The target is bacterial 4-oxalocrotonate tautomerase: MPHIVVHLSGQPDAALTRKTVDTVAELTQSVLGKQLPVIAVTVQYIAADAWFIGGQSLAALGKSAFHLDISITDETNTKAEKARYLREVHAAMARLRPDLHEVSYIHVIDARGAAYGYGGKTQEYRHQQAGV

The starting nanobody, numbered sequentially along the chain: QVQLQESGGGLVQAGGSLRLSCAASGSSFKIIYMDWDRQAPGKQRELVATIFGFGSLLYADSVKGRFTISRDNAKNTVYLQMNSLKPEDTAVYYCNALVFSEERGSQEYWGQGTQVTVSS

Here is the predicted structure of the unmutated complex.
């Protein structure tokens, strides 16, 4: 039940937004084994002159960047799956934006099942209801 | 490996129609999205239309209402129906896809292009 927040540098772009959402949702399903109907993605844009890496703006560097936070229920993905997710998402974003800065962060957040959920229920509740 | 093959280009009079096809072939892959782009001589390549793996569609403002993108999953083929063609639609049309495979991860593929010429 992943909750995903993506920050993209630059100005809002409907095509980039859709491609990002579909790419991230596909990789979240294919690499992390999550169920598409409960993959939630939000996209926010931050102007290139308001985003800094090493003290320089992306506008000055002539680069784009992204930041992706994904929350997943703890103990549902391995180190290897997480590592592949970082690699695949970064590579896909670099294809969408050829000027992508390598210092674009992905944070896989292992959420405690008793403190995380959707639809008014914890993931711990859903785990117990499934008989595990 | 995925290969994309465009077809359906040609010469047409203004106001006419053409249907472009982009057939995708290869082993074990999933299409994340597929674009039609075009490039006229001396101009930058521009996005014309996108069909997403989840079914959403996008169109450039210049072609809305005239062009329709669609797919046939049984044939692994994406179509661009171009109606009410104008001389400014003259360009080489390329299909482009972002795909995922277990072997190669996410990869972008391009077709070779098909020429569309619209005479006035």
């Amino acid at each position: 039940m992943p909750h995903i927040v993506v920050h993209l540098s630059g100005q809002p772009d409907a095509a980039l937004t859709r491609k990002t959402v579909d790419t991230v949702a596909e990789l979240t399903q294919s690499v992390l084994g999550k169920q598409l109907p409960v993959i939630a993605v939000t996209v926010q844009y931050i102007a290139a002159d308001a985003w800094f890496i090493g003290g320089q703006s992306l506008a000055a560097l002539g680069k784009s960047a992204f930041h992706l936070d994904i929350s997943i229920t703890d103990e549902t993905n391995t180190k290897a799956e997480k590592a592949r997710y970082l690699r695949e998402v970064h590579a896909a974003m670099a294809r969408l934006r050829p000027d992508l800065h390598e210092v674009s962060y992905i944070h896989v957040i292992d959420a405690r099942g008793a403190a995380y959920g959707y639809g008014g229920k914890t993931q711990e509740y859903r785990h117990q209801q499934a008989g595990v | 490996q995925v290969q994309l093959q465009e077809s359906g280009g040609g010469l047409v009079q203004a106001g006419g129609s053409l249907r472009l096809s982009c057939a995708a072939s290869g082993s074990s892959f999933k299409i994340i999205y597929m674009d039609w782009d075009r490039q006229a001589p001396g101009k930058q390549r521009e996005l014309v239309a996108t069909i997403f793996g989840f079914g959403s569609l996008l169109y450039a403002d210049s072609v809305k209402g005239r062009f329709t993108i669609s797919r046939d999953n049984a044939k692994n083929t994406v179509y661009l129906q171009m109606n009410s063609l104008k001389p400014e639609d003259t360009a080489v049309y390329y299909c482009n896809a972002l795909v995922f495979s277990e072997e190669r991860g996410s990869q972008e593929y391009w077709g070779q292009g098909t020429q569309v010429t619209v005479s006035s």

Every structure and outcome here comes from a prediction model, with no binding measured in the lab.

## Round 1: Tyr33→Phe

The binder's Tyr33, in CDR1, rests against the target's Lys19 and Leu96. With Phe there, the design is about level by the score, and the starting sequence remains the working design. Phe keeps both contacts, suggesting that the ring matters and the hydroxyl adds little.

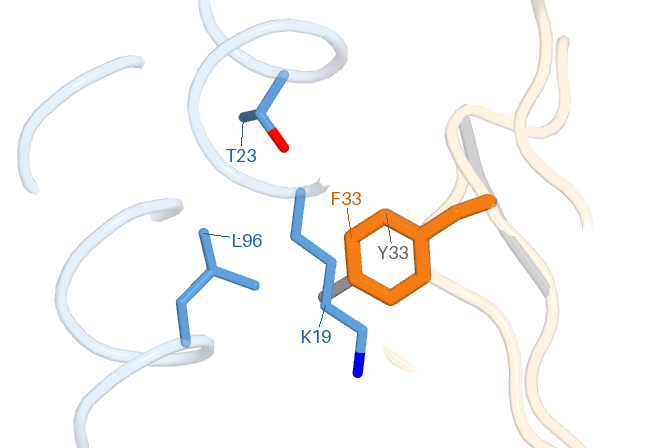
Tyr33→Phe, with the old side chain in gray, the new one in orange and target Lys19, Thr23 and Leu96 in blue. Throughout, dashed lines are the polar contacts of just the one model drawn; the text counts only contacts that most of the models share.

## Round 2: Phe100→Asn

In CDR3, Phe100 lies on the target's helical residues Leu27, Ser30 and Val31. The Asn variant is far inferior by the score and is dropped. The model can no longer place the binder reliably, probably because a small polar amide cannot cover this largely hydrophobic patch.

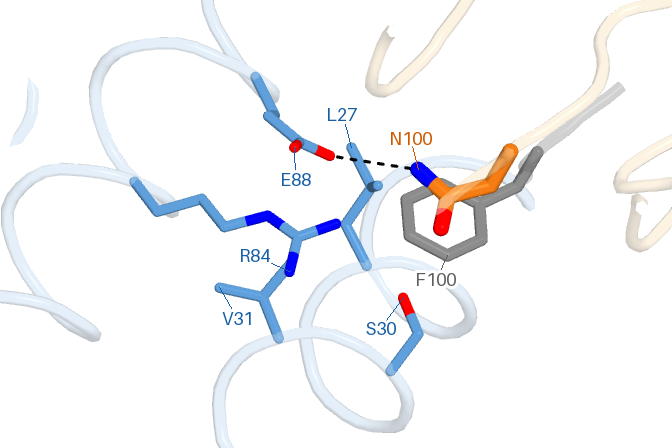
Phe100→Asn beside target Leu27, Ser30 and Val31.

## Round 3: Phe52→Ile

Phe52, in CDR2, spans the target's Arg18, Lys19 and Asp22. By the score, Ile is inferior, so Phe stays. Ile reaches Arg18 and Asp22 but misses Lys19. A broad ring may cover the carbon stems of these charged residues better than a branched chain.

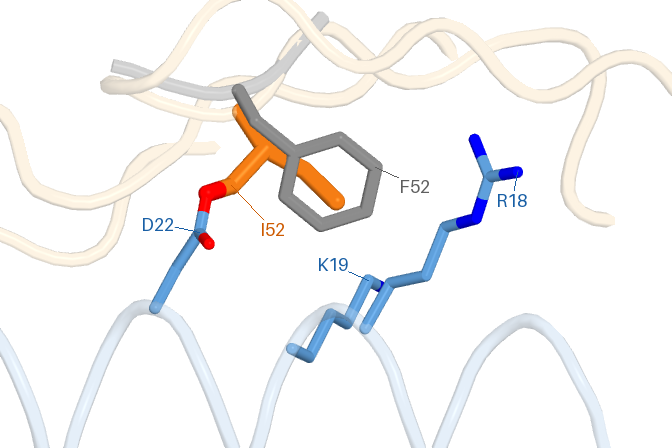
Phe52→Ile with target Arg18, Lys19 and Asp22.

## Round 4: Phe54→Arg and Ser56→Ile

Both positions lie in CDR2, where Phe54 touches the target's Asp22, Ala25 and Leu36, and Ser56 hydrogen bonds to its Arg18. The pair proves inferior by the score and is discarded. No dependable pose emerges. Arg brings charge to a partly greasy site and Ile cannot make Ser's hydrogen bond, so either could be responsible.

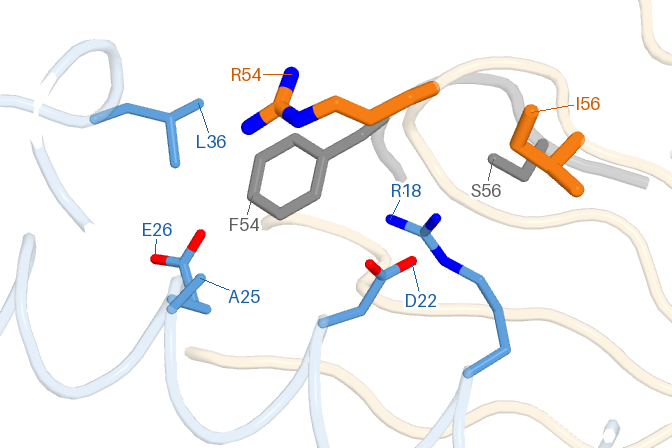
Phe54→Arg and Ser56→Ile near target Arg18, Asp22, Ala25 and Leu36.

## Round 5: Tyr33→Asp

This change puts a carboxylate where the binder's ring meets target Lys19 and Leu96. The score rates it far inferior, and Tyr stays. The binder's placement becomes uncertain. An acid near lysine may look attractive, but Asp likely leaves Leu96 uncovered and crowds the binder's Asp35, which already pairs with Lys19.

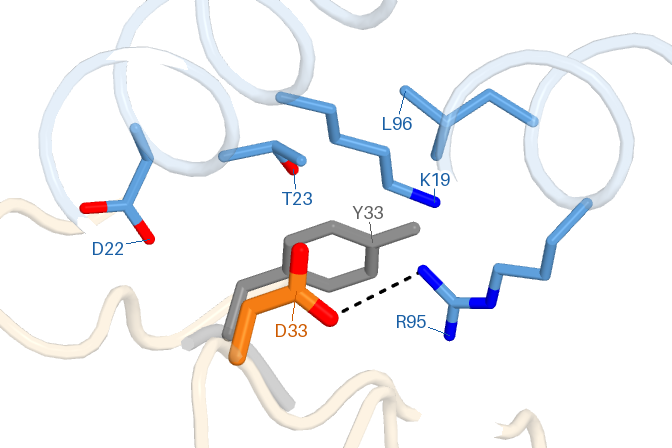
Tyr33→Asp among target Lys19, Asp22 and Leu96.

## Round 6: Gly105→Pro

Gly105, in CDR3, only grazes the target's Arg84 and Glu88. Pro comes out far inferior by the score and is not kept. The model finds no convincing docked arrangement. Glycine permits backbone angles that proline forbids, so the loop may lose the shape it needs.

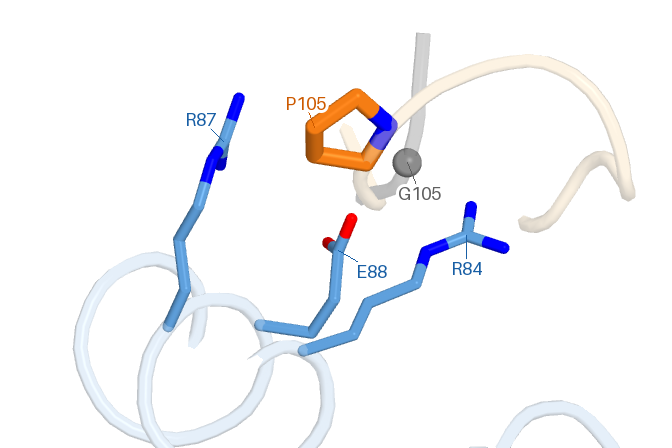
Gly105→Pro, overlaid on the earlier design's pose, near target Arg84, Arg87 and Glu88.

## Round 7: Ser56→Thr

The binder's Ser56 makes a hydrogen bond with target Arg18. Thr is inferior by the score, leaving the working design as it is. It still touches Arg18, but the bond is gone, perhaps because the added methyl turns the hydroxyl away.

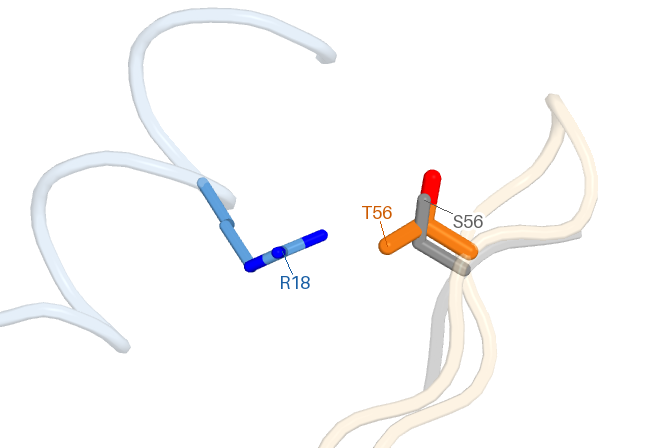
Ser56→Thr next to target Arg18.

## Round 8: Phe52→Gln

Here a flexible amide replaces the ring lying across target Arg18, Lys19 and Asp22. The result is inferior by the score and is set aside. Like Ile, Gln keeps Arg18 and Asp22 but loses Lys19, which hints that coverage matters more here than greasiness alone.

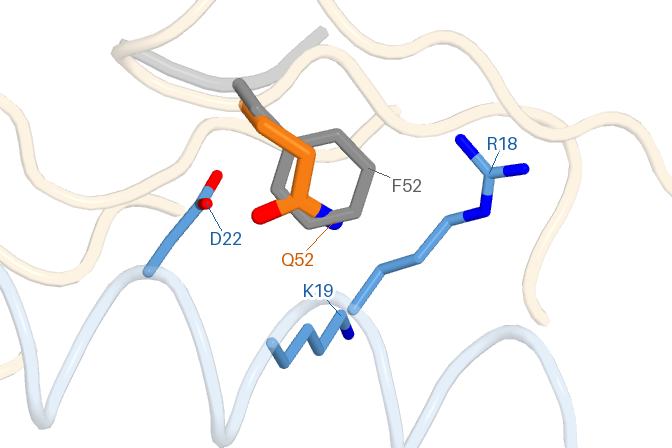
Phe52→Gln facing target Arg18, Lys19 and Asp22.

## Round 9: Ser106→Val

Ser106, in CDR3, makes backbone hydrogen bonds with the target's Glu88 and Arg95. Val is superior by the score and enters the working design.

The backbone bond to Glu88 survives, the one to Arg95 goes, and the new side chain nestles against target Leu27 and Ala92. Elsewhere, binder Leu98 and Glu108 gain contact with Arg95, and Phe100 with Arg84. Val probably fills a small hydrophobic space that Ser left open, helping the whole loop settle.

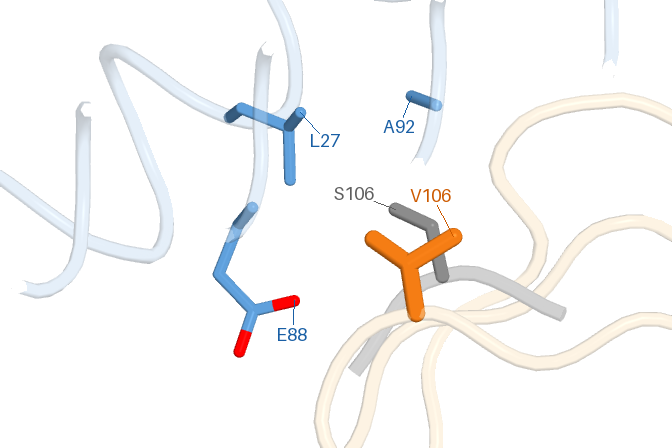
Ser106→Val with target Leu27, Glu88 and Ala92.

## Round 10: Ile32→Leu

In CDR1, Ile32 leans on the target's Thr23 and Glu26. The score finds the two isomers comparable, and Ile stays. Leu touches only Glu26, and binder Glu108 stops packing against target Arg95. Those lost contacts appear to count for little.

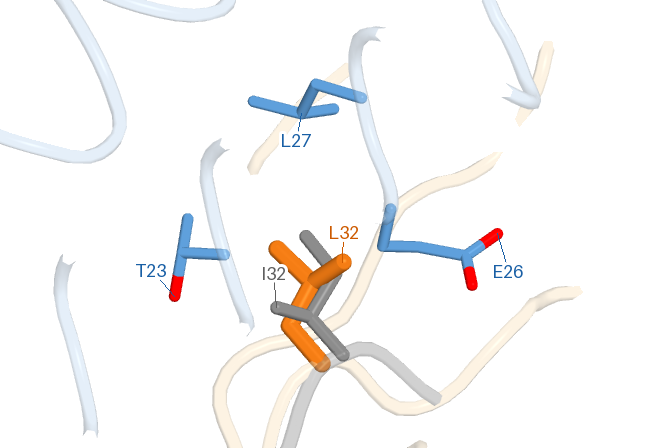
Ile32→Leu beside target Thr23, Glu26 and Leu27.

## Round 11: Tyr33→Phe and Glu108→Gln

Tyr33 sits on target Lys19 and Leu96, while Glu108, in CDR3, lies against target Arg95 and forms a salt bridge with it. Together the changes are superior by the score, and both are carried forward.

Phe33 keeps the same partners, but Gln108 only brushes Arg95, so the contacts do not explain the gain. Tyr33→Phe was neutral in round 1, which hints at Gln108, but that was a different background and Gln108 is not tested alone.

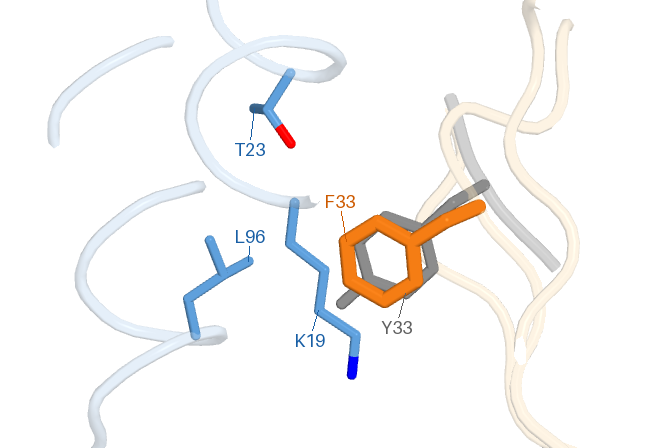
Tyr33→Phe with target Lys19, Thr23 and Leu96.

## Round 12: Gly105→Asp

The binder's Gly105 makes only glancing contact with target Arg84 and Glu88. By the score Asp is inferior, and Gly is retained. Asp touches target Arg87 and Glu88, forming a salt bridge with the first but bringing like charges together at the second. Repulsion may cancel the benefit, or, as with Pro, the loop may miss glycine's flexibility.

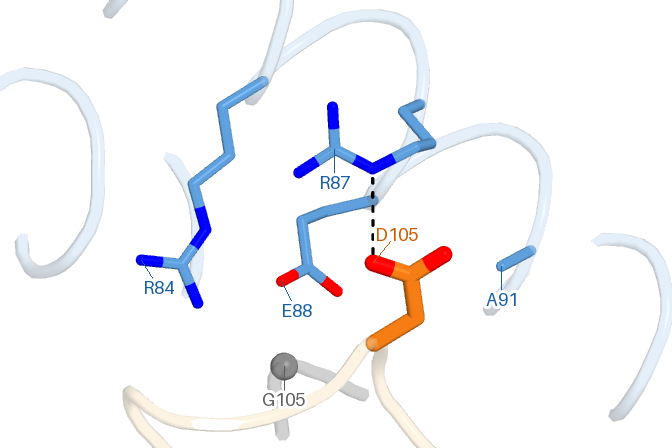
Gly105→Asp near target Arg84, Arg87 and Glu88.

## Round 13: Phe52→Asn

A short amide now replaces the ring over target Arg18, Lys19 and Asp22. The variant is roughly equal by the score, so Phe remains.

Asn contacts only Asp22 and hydrogen bonds to it. Binder Leu58 picks up target Ala14, while Phe54 loses Asp22 and Ala25, and Ser56 loses its bond to Arg18. The new interactions may just offset the lost coverage.

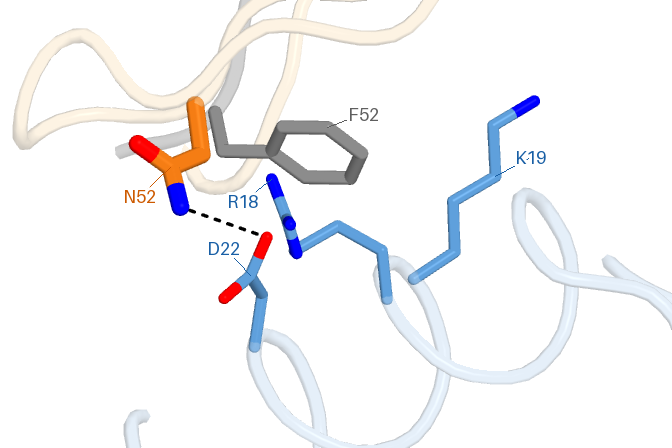
Phe52→Asn with target Arg18, Lys19 and Asp22.

## Round 14: Lys30→Asn

The binder's Lys30, in CDR1, forms a salt bridge with target Glu26. With Asn the score is essentially unchanged, and the working design keeps Lys. Asn hydrogen bonds to the same glutamate, so a positive charge seems unnecessary here.

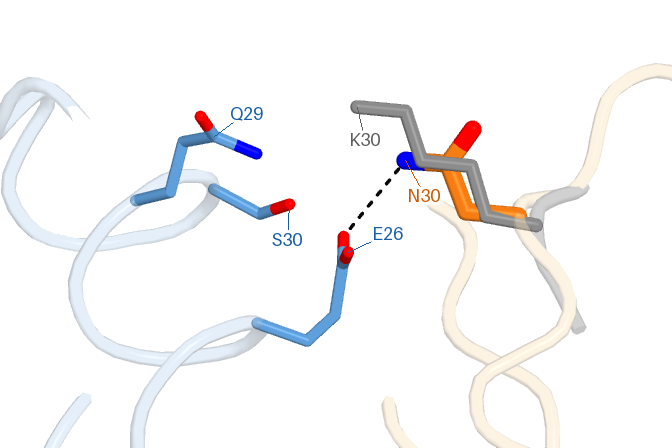
Lys30→Asn near target Glu26, Gln29 and Ser30.

## Round 15: Ile31→Leu

The binder's Ile31, also in CDR1, has no consistent contact with the target. Leu is superior by the score and joins the working design. It makes no steady contact either, and the salt bridge from binder Lys30 to target Glu26 disappears. The contacts offer no explanation, though a shift in the loop's shape is possible.

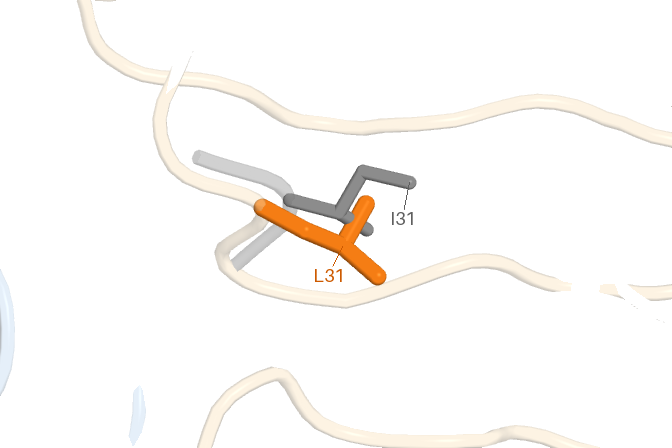
Ile31→Leu, with no target residue close enough to draw.

## Round 16: Phe52→Asn

The same change as in round 13 is made with Leu31 now present, again removing the ring from target Arg18, Lys19 and Asp22. This time it is inferior by the score, and Phe stays.

Asn again bonds to Asp22. Binder Ile32 gains contact with Asp22 and Leu58 with Ala14, but Phe54 loses Ala25 and Glu26, and Phe100 loses Glu88. Whether the hydrogen bond can make up for the ring seems to depend on the surrounding loops.

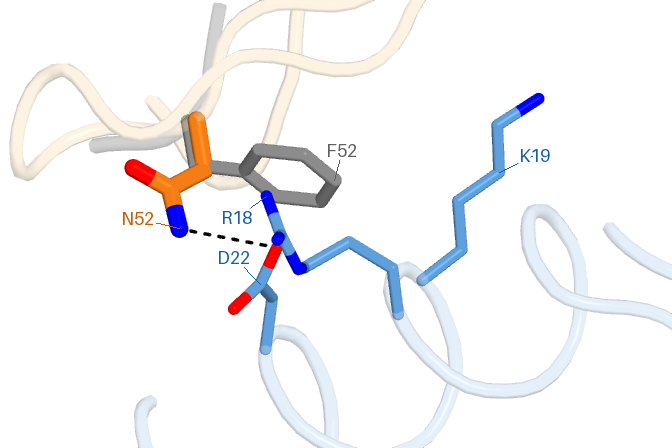
Phe52→Asn in the Leu31 design, with target Arg18, Lys19 and Asp22.

## What the target wants

The best design is the one from round 15, carrying Ile31→Leu, Tyr33→Phe, Ser106→Val and Glu108→Gln. By the score it is far superior to the start, and its interface is predicted with confidence.

Its sequence: QVQLQESGGGLVQAGGSLRLSCAASGSSFKLIFMDWDRQAPGKQRELVATIFGFGSLLYADSVKGRFTISRDNAKNTVYLQMNSLKPEDTAVYYCNALVFSEERGVQQYWGQGTQVTVSS

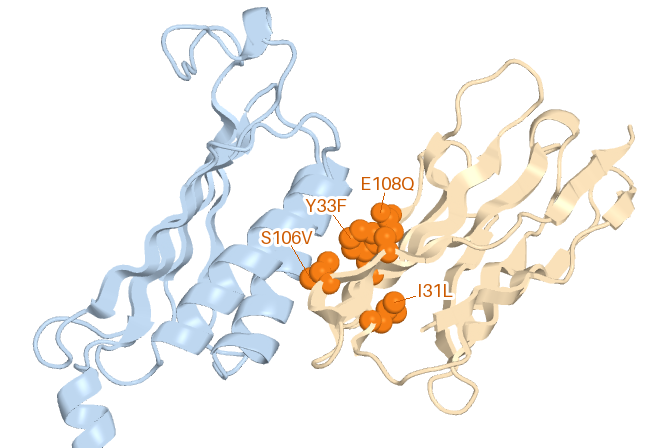
The final complex, with the target in pale blue, the binder in pale orange and the changed side chains as orange spheres.

The predictions favor covering this mostly helical surface with rings and compact hydrophobic side chains. In CDR3, that means Phe100 over target Leu27, Ser30 and Val31, with Val106 against Leu27 and Ala92 and a flexible Gly105 beside it. In CDR1, position 33 wants an aromatic ring on target Lys19 and Leu96. In CDR2, Phe52 is the most dependable choice across target Arg18, Lys19 and Asp22, Ser is preferred to Thr at 56, and Phe54 extends the interface to Ala25 and Leu36.

Salt bridges from binder Asp35 to Lys19 and Glu102 to Arg84 persist, though neither is tested, while those from positions 30 and 108 appear dispensable. Binder positions 30 and 32 tolerate the substitutions tried, and Leu is favored at 31 despite lacking steady contact. The predictions argue against small polar residues at 33 or 100, against Pro or Asp at 105, and against counting on a new salt bridge when a like charge sits next door.